# Side-chain changes in an antibody against a PilZ domain-containing protein

The target is a PilZ domain-containing protein: MDDELRRARVPQGAQASFADVRVGVMRIGVGAGRALAQIAVRSPRGEDVLRVDLGDAIDLHGAGMLHVDDVEGEPGTSAGVVTFTFHPA

The starting antibody Fv, numbered sequentially along each chain: VH: EVQLVQSGAEVKKPGESLKISCKGSGYSFNFLKTGWVRQMPGKGLEWMGIILAFYGLIRYSPSFQGQVTISADKSITTAYLQWSSLKASDTAMYYCARKDIRRSGSGLDLWGQGTLVTVSS VL: DIVMTQTPLSSPVTLGQPASISCRSSQSVLDVFGKDQLSWLQQRPGQPPRLLIYEASNRFSGVPDRFSGSGAGTDFTLKISRVEAEDVGVYYCMQTYYRPYTFGGGTKVEIK

In silico complex, binder last:
């Protein structure tokens, strides 16, 4: 089986799974010249709510590393998307 | 255990070049975002800049733009700070700092031990 | 750049007595999700800085509960309820919302 990196675009209000970890994009806010995302990270090992920015890397409860490739949002809307790349452990 | 280990102290003359390093140990992919901080003798902390190593993006504080070069080598999880021509005023302690990605909800909680750079004739 | 102003510059304290350090930012550091992006760092003599408080009031893991942070927006306070000998050092506030990140000028805590 190929060990390819998994890339996913996750809109606000949606979720994706990486190994046994579910990642949901709760909201995207625009301020200080950038877009930020609030994400939920859930697995059998626990649950976290994190604020993430472009270039952040997150340990997905030991399953691997989740990189924030892009955060897209517009002021005054609920529209937006976070682009992730997952590196399995 | 995850640590930031910086290269050793340097004694240099004005006009010489220098490149110092900050290597993460433990989990190699978790050091994609590294900041550099200067502390001049007897003075406070100054943010110099940050590199988003995964993307090759660098953000310098305005007073350091053009004065130093920040870079990284992702393959060995190492960030660098370098000068093309040192000045006596570059004499300082230099720290690297990152967020420990194994700990949710924290600020910049990983700091290197510091690299003392002394520039004198 | 966001200016972070700390007072006092020096805080000599009798062992076992409280200490209080103020930090004021030139602009609100409240992020778009309602979290103040304000940290407090401790630097003991001869050591690198270490994180004490993040998001204005959250104590970092392993930090004794005699350290507490409060405030919002532009005005923040670090309190040490009963100063111990190991608390000697310089304390910095730091904002991490606006780029570049900026530090306060530091407050030296010492035992008198």
């Amino acid at each position: 089986m190929d060990d390819e990196l998994r890339r996913a675009r996750v809109p606000q209000g949606a979720q994706a799974s990486f190994a046994d970890v579910r990642v949901g994009v709760m909201r995207i806010g625009v301020g200080a010249g950038r877009a930020l995302a609030q994400i939920a990270v859930r697995s059998p090992r626990g649950e976290d709510v994190l604020r993430v920015d472009l270039g952040d890397a997150i340990d997905l409860h030991g399953a691997g590393m989740l990189h924030v490739d892009d955060v897209e949002g517009e002021p005054g809307t609920s529209a937006g998307v976070v682009t992730f790349t997952f590196h399995p452990a | 255990e995850v640590q930031l280990v910086q290269s050793g102290a340097e004694v240099k003359k004005p006009g010489e070049s220098l490149k110092i390093s900050c290597k993460g140990s433990g989990y190699s992919f978790n050091f994609l975002k590294t900041g550099w901080v200067r502390q001049m003798p007897g003075k406070g902390l100054e943010w110099m800049g940050i590199i988003l190593a995964f993307y090759g993006l660098i953000r310098y504080s305005p007073s350091f733009q053009g004065q130093v070069t920040i870079s990284a080598d992702k393959s060995i999880t190492t960030a660098y700070l370098q000068w093309s021509s040192l000045k006596a005023s570059d004499t300082a302690m230099y720290y690297c700092a990152r967020k420990d990605i194994r700990r949710s909800g924290s600020g910049l909680d990983l700091w290197g031990q510091g690299t003392l750079v002394t520039v004198s004739s | 750049d966001i200016v972070m102003t700390q007072t006092p510059l020096s805080s000599p304290v009798t062992l076992g007595q409280p200490a209080s350090i103020s930090c004021r930012s030139s602009q609100s550091v409240l992020d778009v999700f309602g979290k103040d992006q304000l940290s407090w760092l401790q630097q003991r003599p001869g050591q690198p800085p270490r994180l004490l408080i993040y998001e204005a009031s959250n104590r970092f893991s392993g930090v004794p509960d005699r350290f507490s942070g409060s405030g919002a927006g532009t005005d923040f306070t670090l309190k040490i309820s009963r100063v111990e000998a190991e608390d000697v050092g310089v304390y910095y506030c730091m904002q991490t919302y606006y780029r570049p990140y900026t530090f306060g000028g530091g407050t030296k805590v010492e035992i008198k």

All structures and binding changes here are computed predictions, not laboratory measurements.

## H:N30->R

The first variant puts arginine at H:N30 in CDR-H1, where asparagine has no consistent target contact. (H: and L: mark the heavy and light chains; target residues have no prefix.) The change is predicted to impair binding severely. The model cannot place this antibody reliably, and the contacts do not explain why. The starting design remains the template, the best design so far.

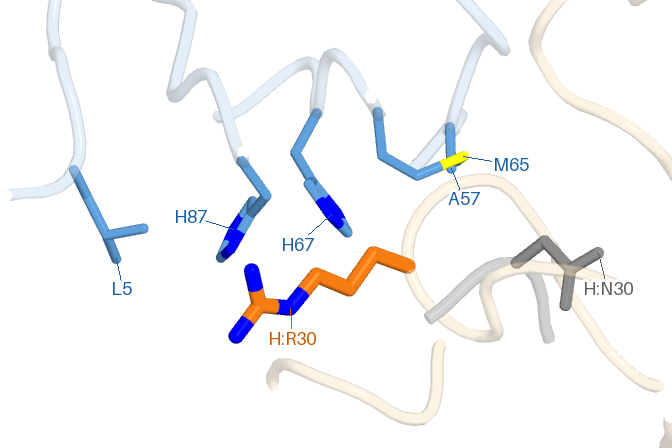
H:N30->R laid onto the template's pose near A57, M65 and H87, with the old side chain gray, the new one orange and target residues blue. In every panel, a dashed line is a polar contact in that particular model; a bond that most other predictions lack is treated as absent in the text.

## L:F33->M

Methionine replaces L:F33 in CDR-L1, whose ring lies across strand residues R27, I28, G29, L36, A37, Q38 and R51. This variant is far less likely to bind, by the model. No dependable binding arrangement emerges, suggesting that the ring anchors the light chain.

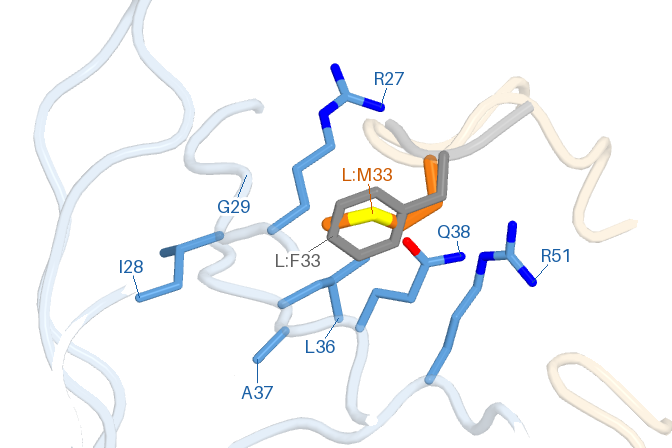
L:F33->M with target residues R27 to G29, L36 to Q38 and R51.

## H:K33->W

H:K33 in CDR-H1 touches G55 and forms a salt bridge with D56. Changing it to tryptophan is predicted to improve binding, and this becomes the template. The indole rests against G55 and hydrogen-bonds to its backbone, which glycine probably leaves accessible to a flat ring. Shifts elsewhere may contribute, including new links from H:R102 to D48 and D59.

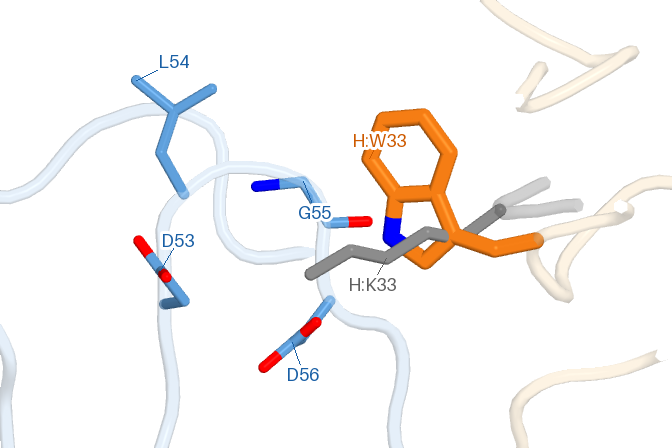
H:K33->W beside target residues D53, L54, G55 and D56.

## L:D31->Q

Glutamine takes the place of L:D31, a CDR-L1 salt-bridge partner of R51. The predicted effect is strongly negative. The neutral side chain touches L36 instead, and L:Q37 also loses contact with R51, so the charge pair likely helps organize this patch.

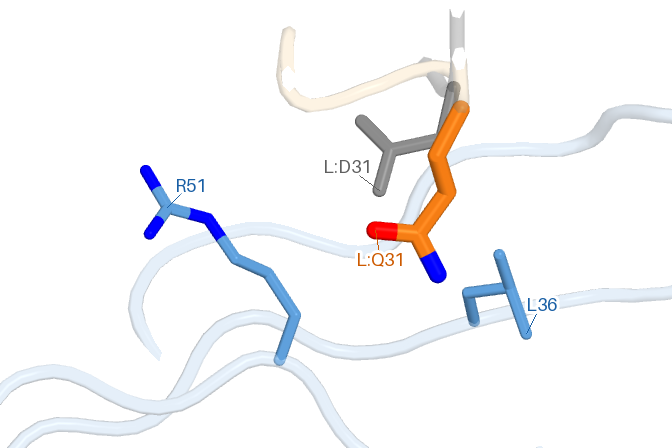
L:D31->Q with target residues L36 and R51.

## L:Q37->D

L:Q37, also in CDR-L1, leans against R51. With aspartate here, predicted binding is about the same, and the template stays. A salt bridge to R51 forms, but H:R102 lets go of D48 and D59, perhaps cancelling the gain.

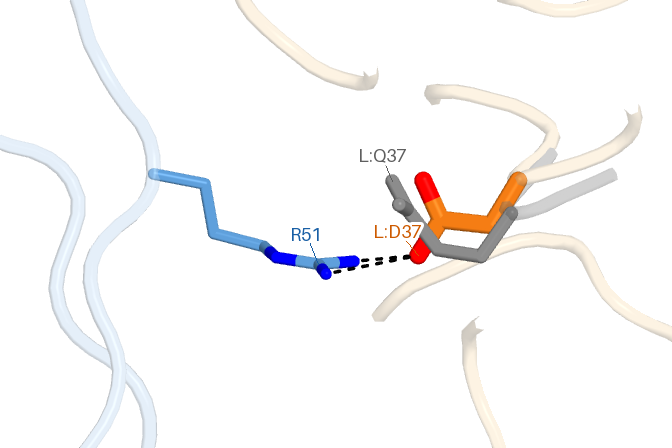
L:Q37->D next to target residue R51.

## H:I101->H

In the current template, H:I101 of CDR-H3 sits against V52, D56 and I58. Histidine in its place makes a much poorer predicted binder. It touches L50 and I58, leaving V52 and D56. This largely hydrophobic patch may suit an aliphatic side chain better than a polar ring.

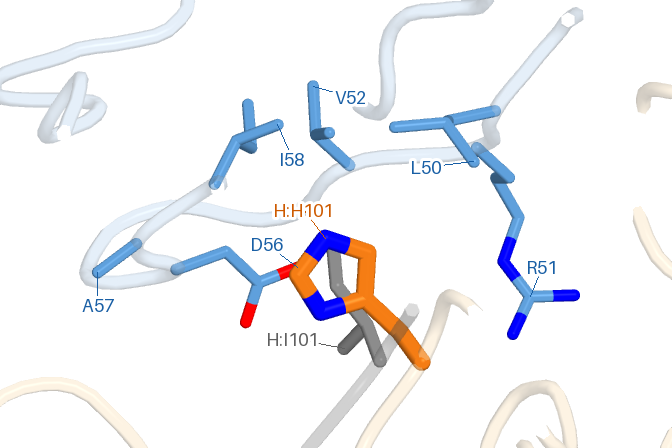
H:I101->H among target residues L50, V52, D56 and I58.

## L:Y97->L

L:Y97 in CDR-L3 covers G31 and A32 while its backbone hydrogen-bonds to R34. A change to leucine is predicted to impair binding. The backbone bond survives, but the G31 and A32 contacts disappear, probably because leucine lacks the ring's reach.

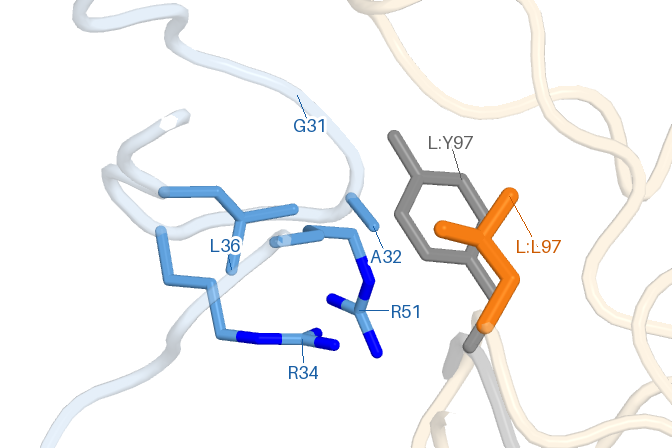
L:Y97->L near target residues G31, A32 and R34.

## L:R99->G

Glycine replaces L:R99 in CDR-L3, which pairs with loop residue D53 and lies against the similarly charged R34. By the model, binding becomes much less likely, and the antibody's placement is uncertain. The salt bridge apparently outweighs any repulsion from R34, though glycine may also loosen the loop.

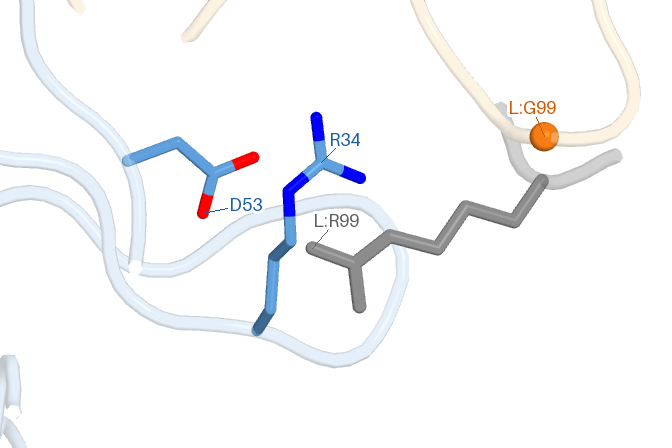
L:R99->G with target residues R34 and D53.

## L:V32->P

L:V32 in CDR-L1, which contacts G29 and L36, becomes proline. The predicted effect is positive, and the change joins the template. Proline keeps both contacts and adds V30, while its backbone accepts a hydrogen bond from R27. Its rigid ring may hold the loop in a shape that fits these strands.

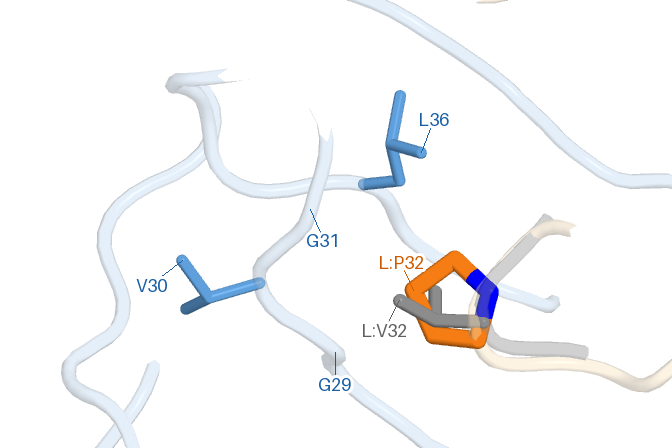
L:V32->P beside target residues G29, V30, G31 and L36.

## H:F31->W

H:F31 in CDR-H1 rests on M65 and H87. Tryptophan here gives a better predicted binder, which becomes the template. The larger ring keeps those partners and extends to A57. The added coverage plausibly outweighs the loss of the H:W33 hydrogen bond and the H:L52 contact with G55.

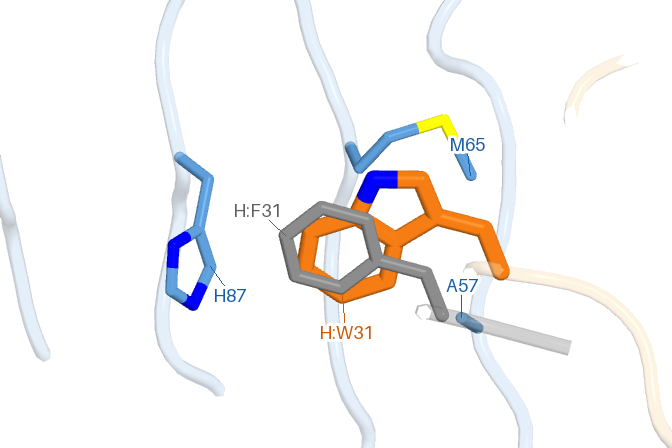
H:F31->W with target residues A57, M65 and H87.

## L:Q37->Y

Tyrosine goes in at L:Q37, still a neighbor of R51. Predicted binding is essentially unchanged, so the template keeps glutamine. Tyrosine hydrogen-bonds to R51, which also gains contacts with L:K35 and L:E55, but the salt bridge from H:K99 to D56 breaks. As with aspartate, gains around R51 seem to be offset elsewhere.

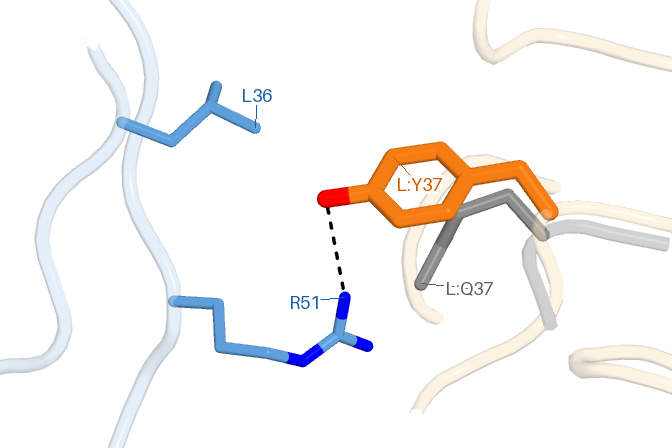
L:Q37->Y near target residues L36 and R51.

## H:R102->N

H:R102 in CDR-H3 forms a salt bridge with D48, touches L50 and hydrogen-bonds to the D59 backbone. With asparagine, the antibody is less likely to bind, by the model. The shorter side chain keeps the hydrogen bond and settles against I58 and D59. Losing D48 and L50 is the likely cost.

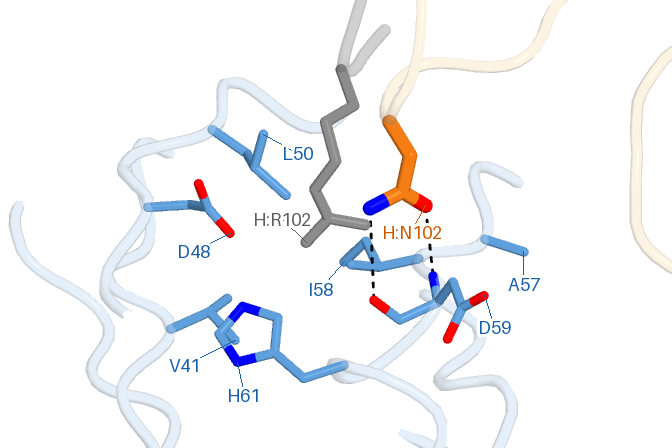
H:R102->N among target residues D48, L50, I58 and D59.

## L:F33->M

Methionine again replaces L:F33, now beside L:P32 and still spanning R27 to G29, L36 to Q38 and R51. The result is a far poorer predicted binder. Methionine reaches the same residues and even adds a hydrogen bond from its backbone to R27, so the contacts alone do not explain the drop. A flat, rigid ring may fit this surface more closely than a flexible chain.

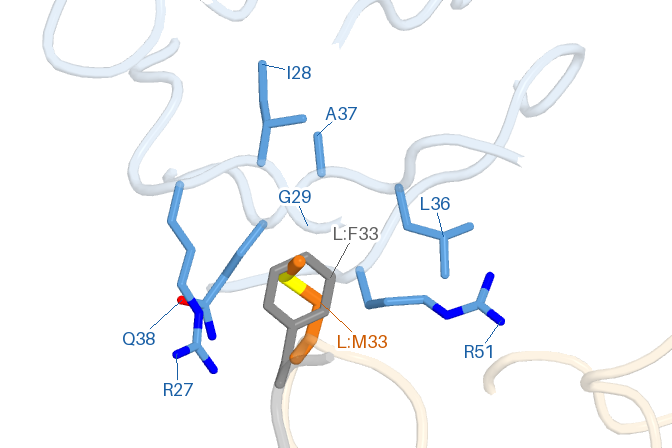
L:F33->M with target residues including R27, G29, L36, Q38 and R51.

## L:L30->R

L:L30 in CDR-L1 has no lasting contact with the target, and this variant makes it arginine. The predicted effect is neutral, and the template is kept. Arginine finds no regular partner either, which probably explains the tolerance.

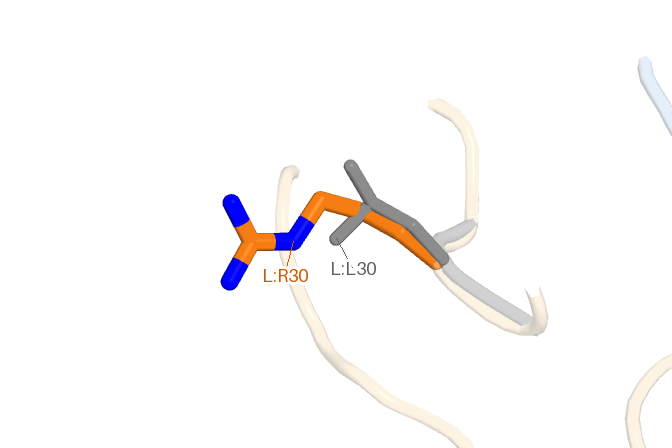
L:L30->R, with no target residue close enough to be drawn.

## H:I101->R

Arginine replaces H:I101, which in this template only grazes L50, R51, V52, D56 and I58. The change is predicted to impair binding. Arginine lies against D56 and A57 and hydrogen-bonds to the A57 backbone, but neighboring H:R102 loses D48, L50 and D59. Like histidine, it may suit the hydrophobic patch poorly and unsettle the loop.

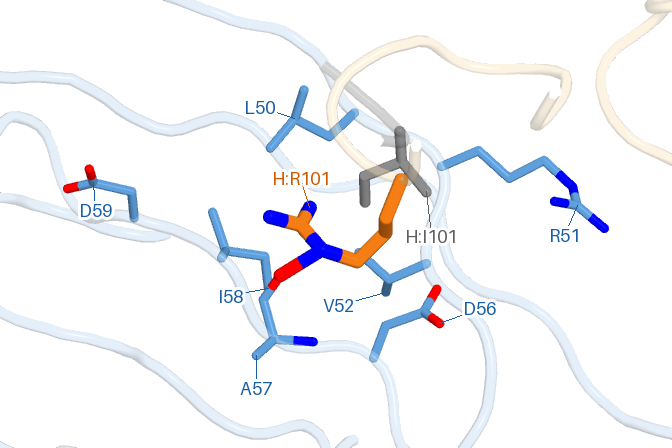
H:I101->R near target residues L50, D56, A57, I58 and D59.

## H:F54->L

H:F54 in CDR-H2 sits against H87. Swapping it for leucine has a negative predicted effect. Leucine makes no stable target contact, suggesting that the larger aromatic ring is what reaches the histidine. H:W33 regains its hydrogen bond to G55, evidently without making up the difference.

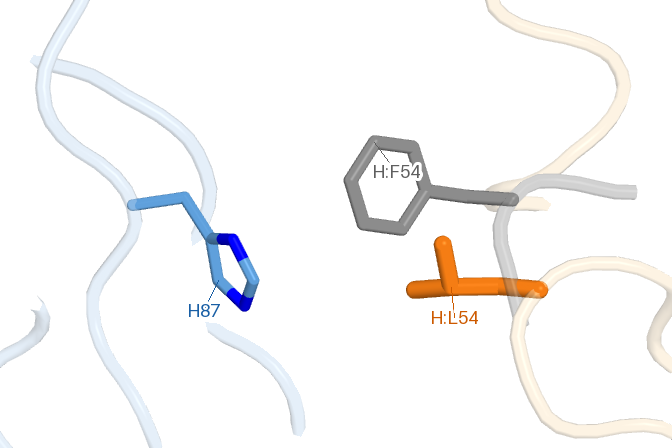
H:F54->L beside target residue H87.

## L:Y97->V

Valine replaces L:Y97, which still covers G31 and A32 and bonds to R34 through its backbone. This variant is a poorer predicted binder. As with leucine, only the backbone bond remains, and here H:R59 also loses its hydrogen bond to the L54 backbone. Both aliphatic replacements seem too small to cover the patch.

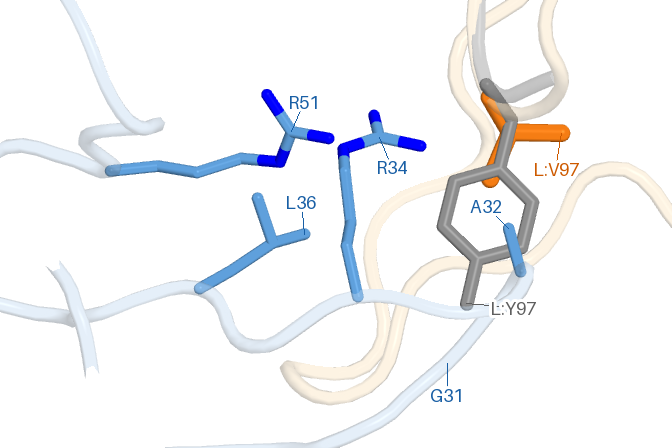
L:Y97->V near target residues G31, A32 and R34.

## The best design and what the target wants

The top-ranked design carries H:F31->W/H:K33->W/L:V32->P and is a far better predicted binder than the start, with a confidently modelled interface.

Its sequence: VH: EVQLVQSGAEVKKPGESLKISCKGSGYSFNWLWTGWVRQMPGKGLEWMGIILAFYGLIRYSPSFQGQVTISADKSITTAYLQWSSLKASDTAMYYCARKDIRRSGSGLDLWGQGTLVTVSS VL: DIVMTQTPLSSPVTLGQPASISCRSSQSVLDPFGKDQLSWLQQRPGQPPRLLIYEASNRFSGVPDRFSGSGAGTDFTLKISRVEAEDVGVYYCMQTYYRPYTFGGGTKVEIK

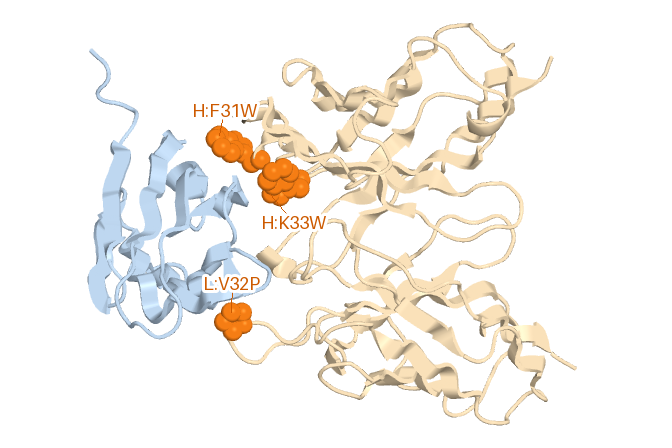
The final complex, with the target pale blue, the antibody pale orange and the side chains of H:F31->W/H:K33->W/L:V32->P as orange spheres.

The predictions favor aromatic rings over the target's strands, especially where glycine or alanine leaves room. Phenylalanine at L:33 covers the surface around G29, tyrosine at L:97 covers G31 and the adjoining A32, and tryptophan at H:33 lies on G55. Tryptophan at H:31 spans A57, M65 and H87, with phenylalanine at H:54 also meeting H87. Proline is preferred to valine at L:32, and isoleucine to histidine or arginine at H:101.

They also favor matched charges: aspartate at L:31 for R51, arginine at L:99 for D53, and arginine at H:102 for D48. Extra polar bonds from L:37 to R51 bring no net predicted gain, and L:30 tolerates arginine.

By the model, the things to avoid are trading the interface rings for nonaromatic side chains, removing those charges, and placing arginine at H:30, where a lack of consistent contact does not make the position free to change.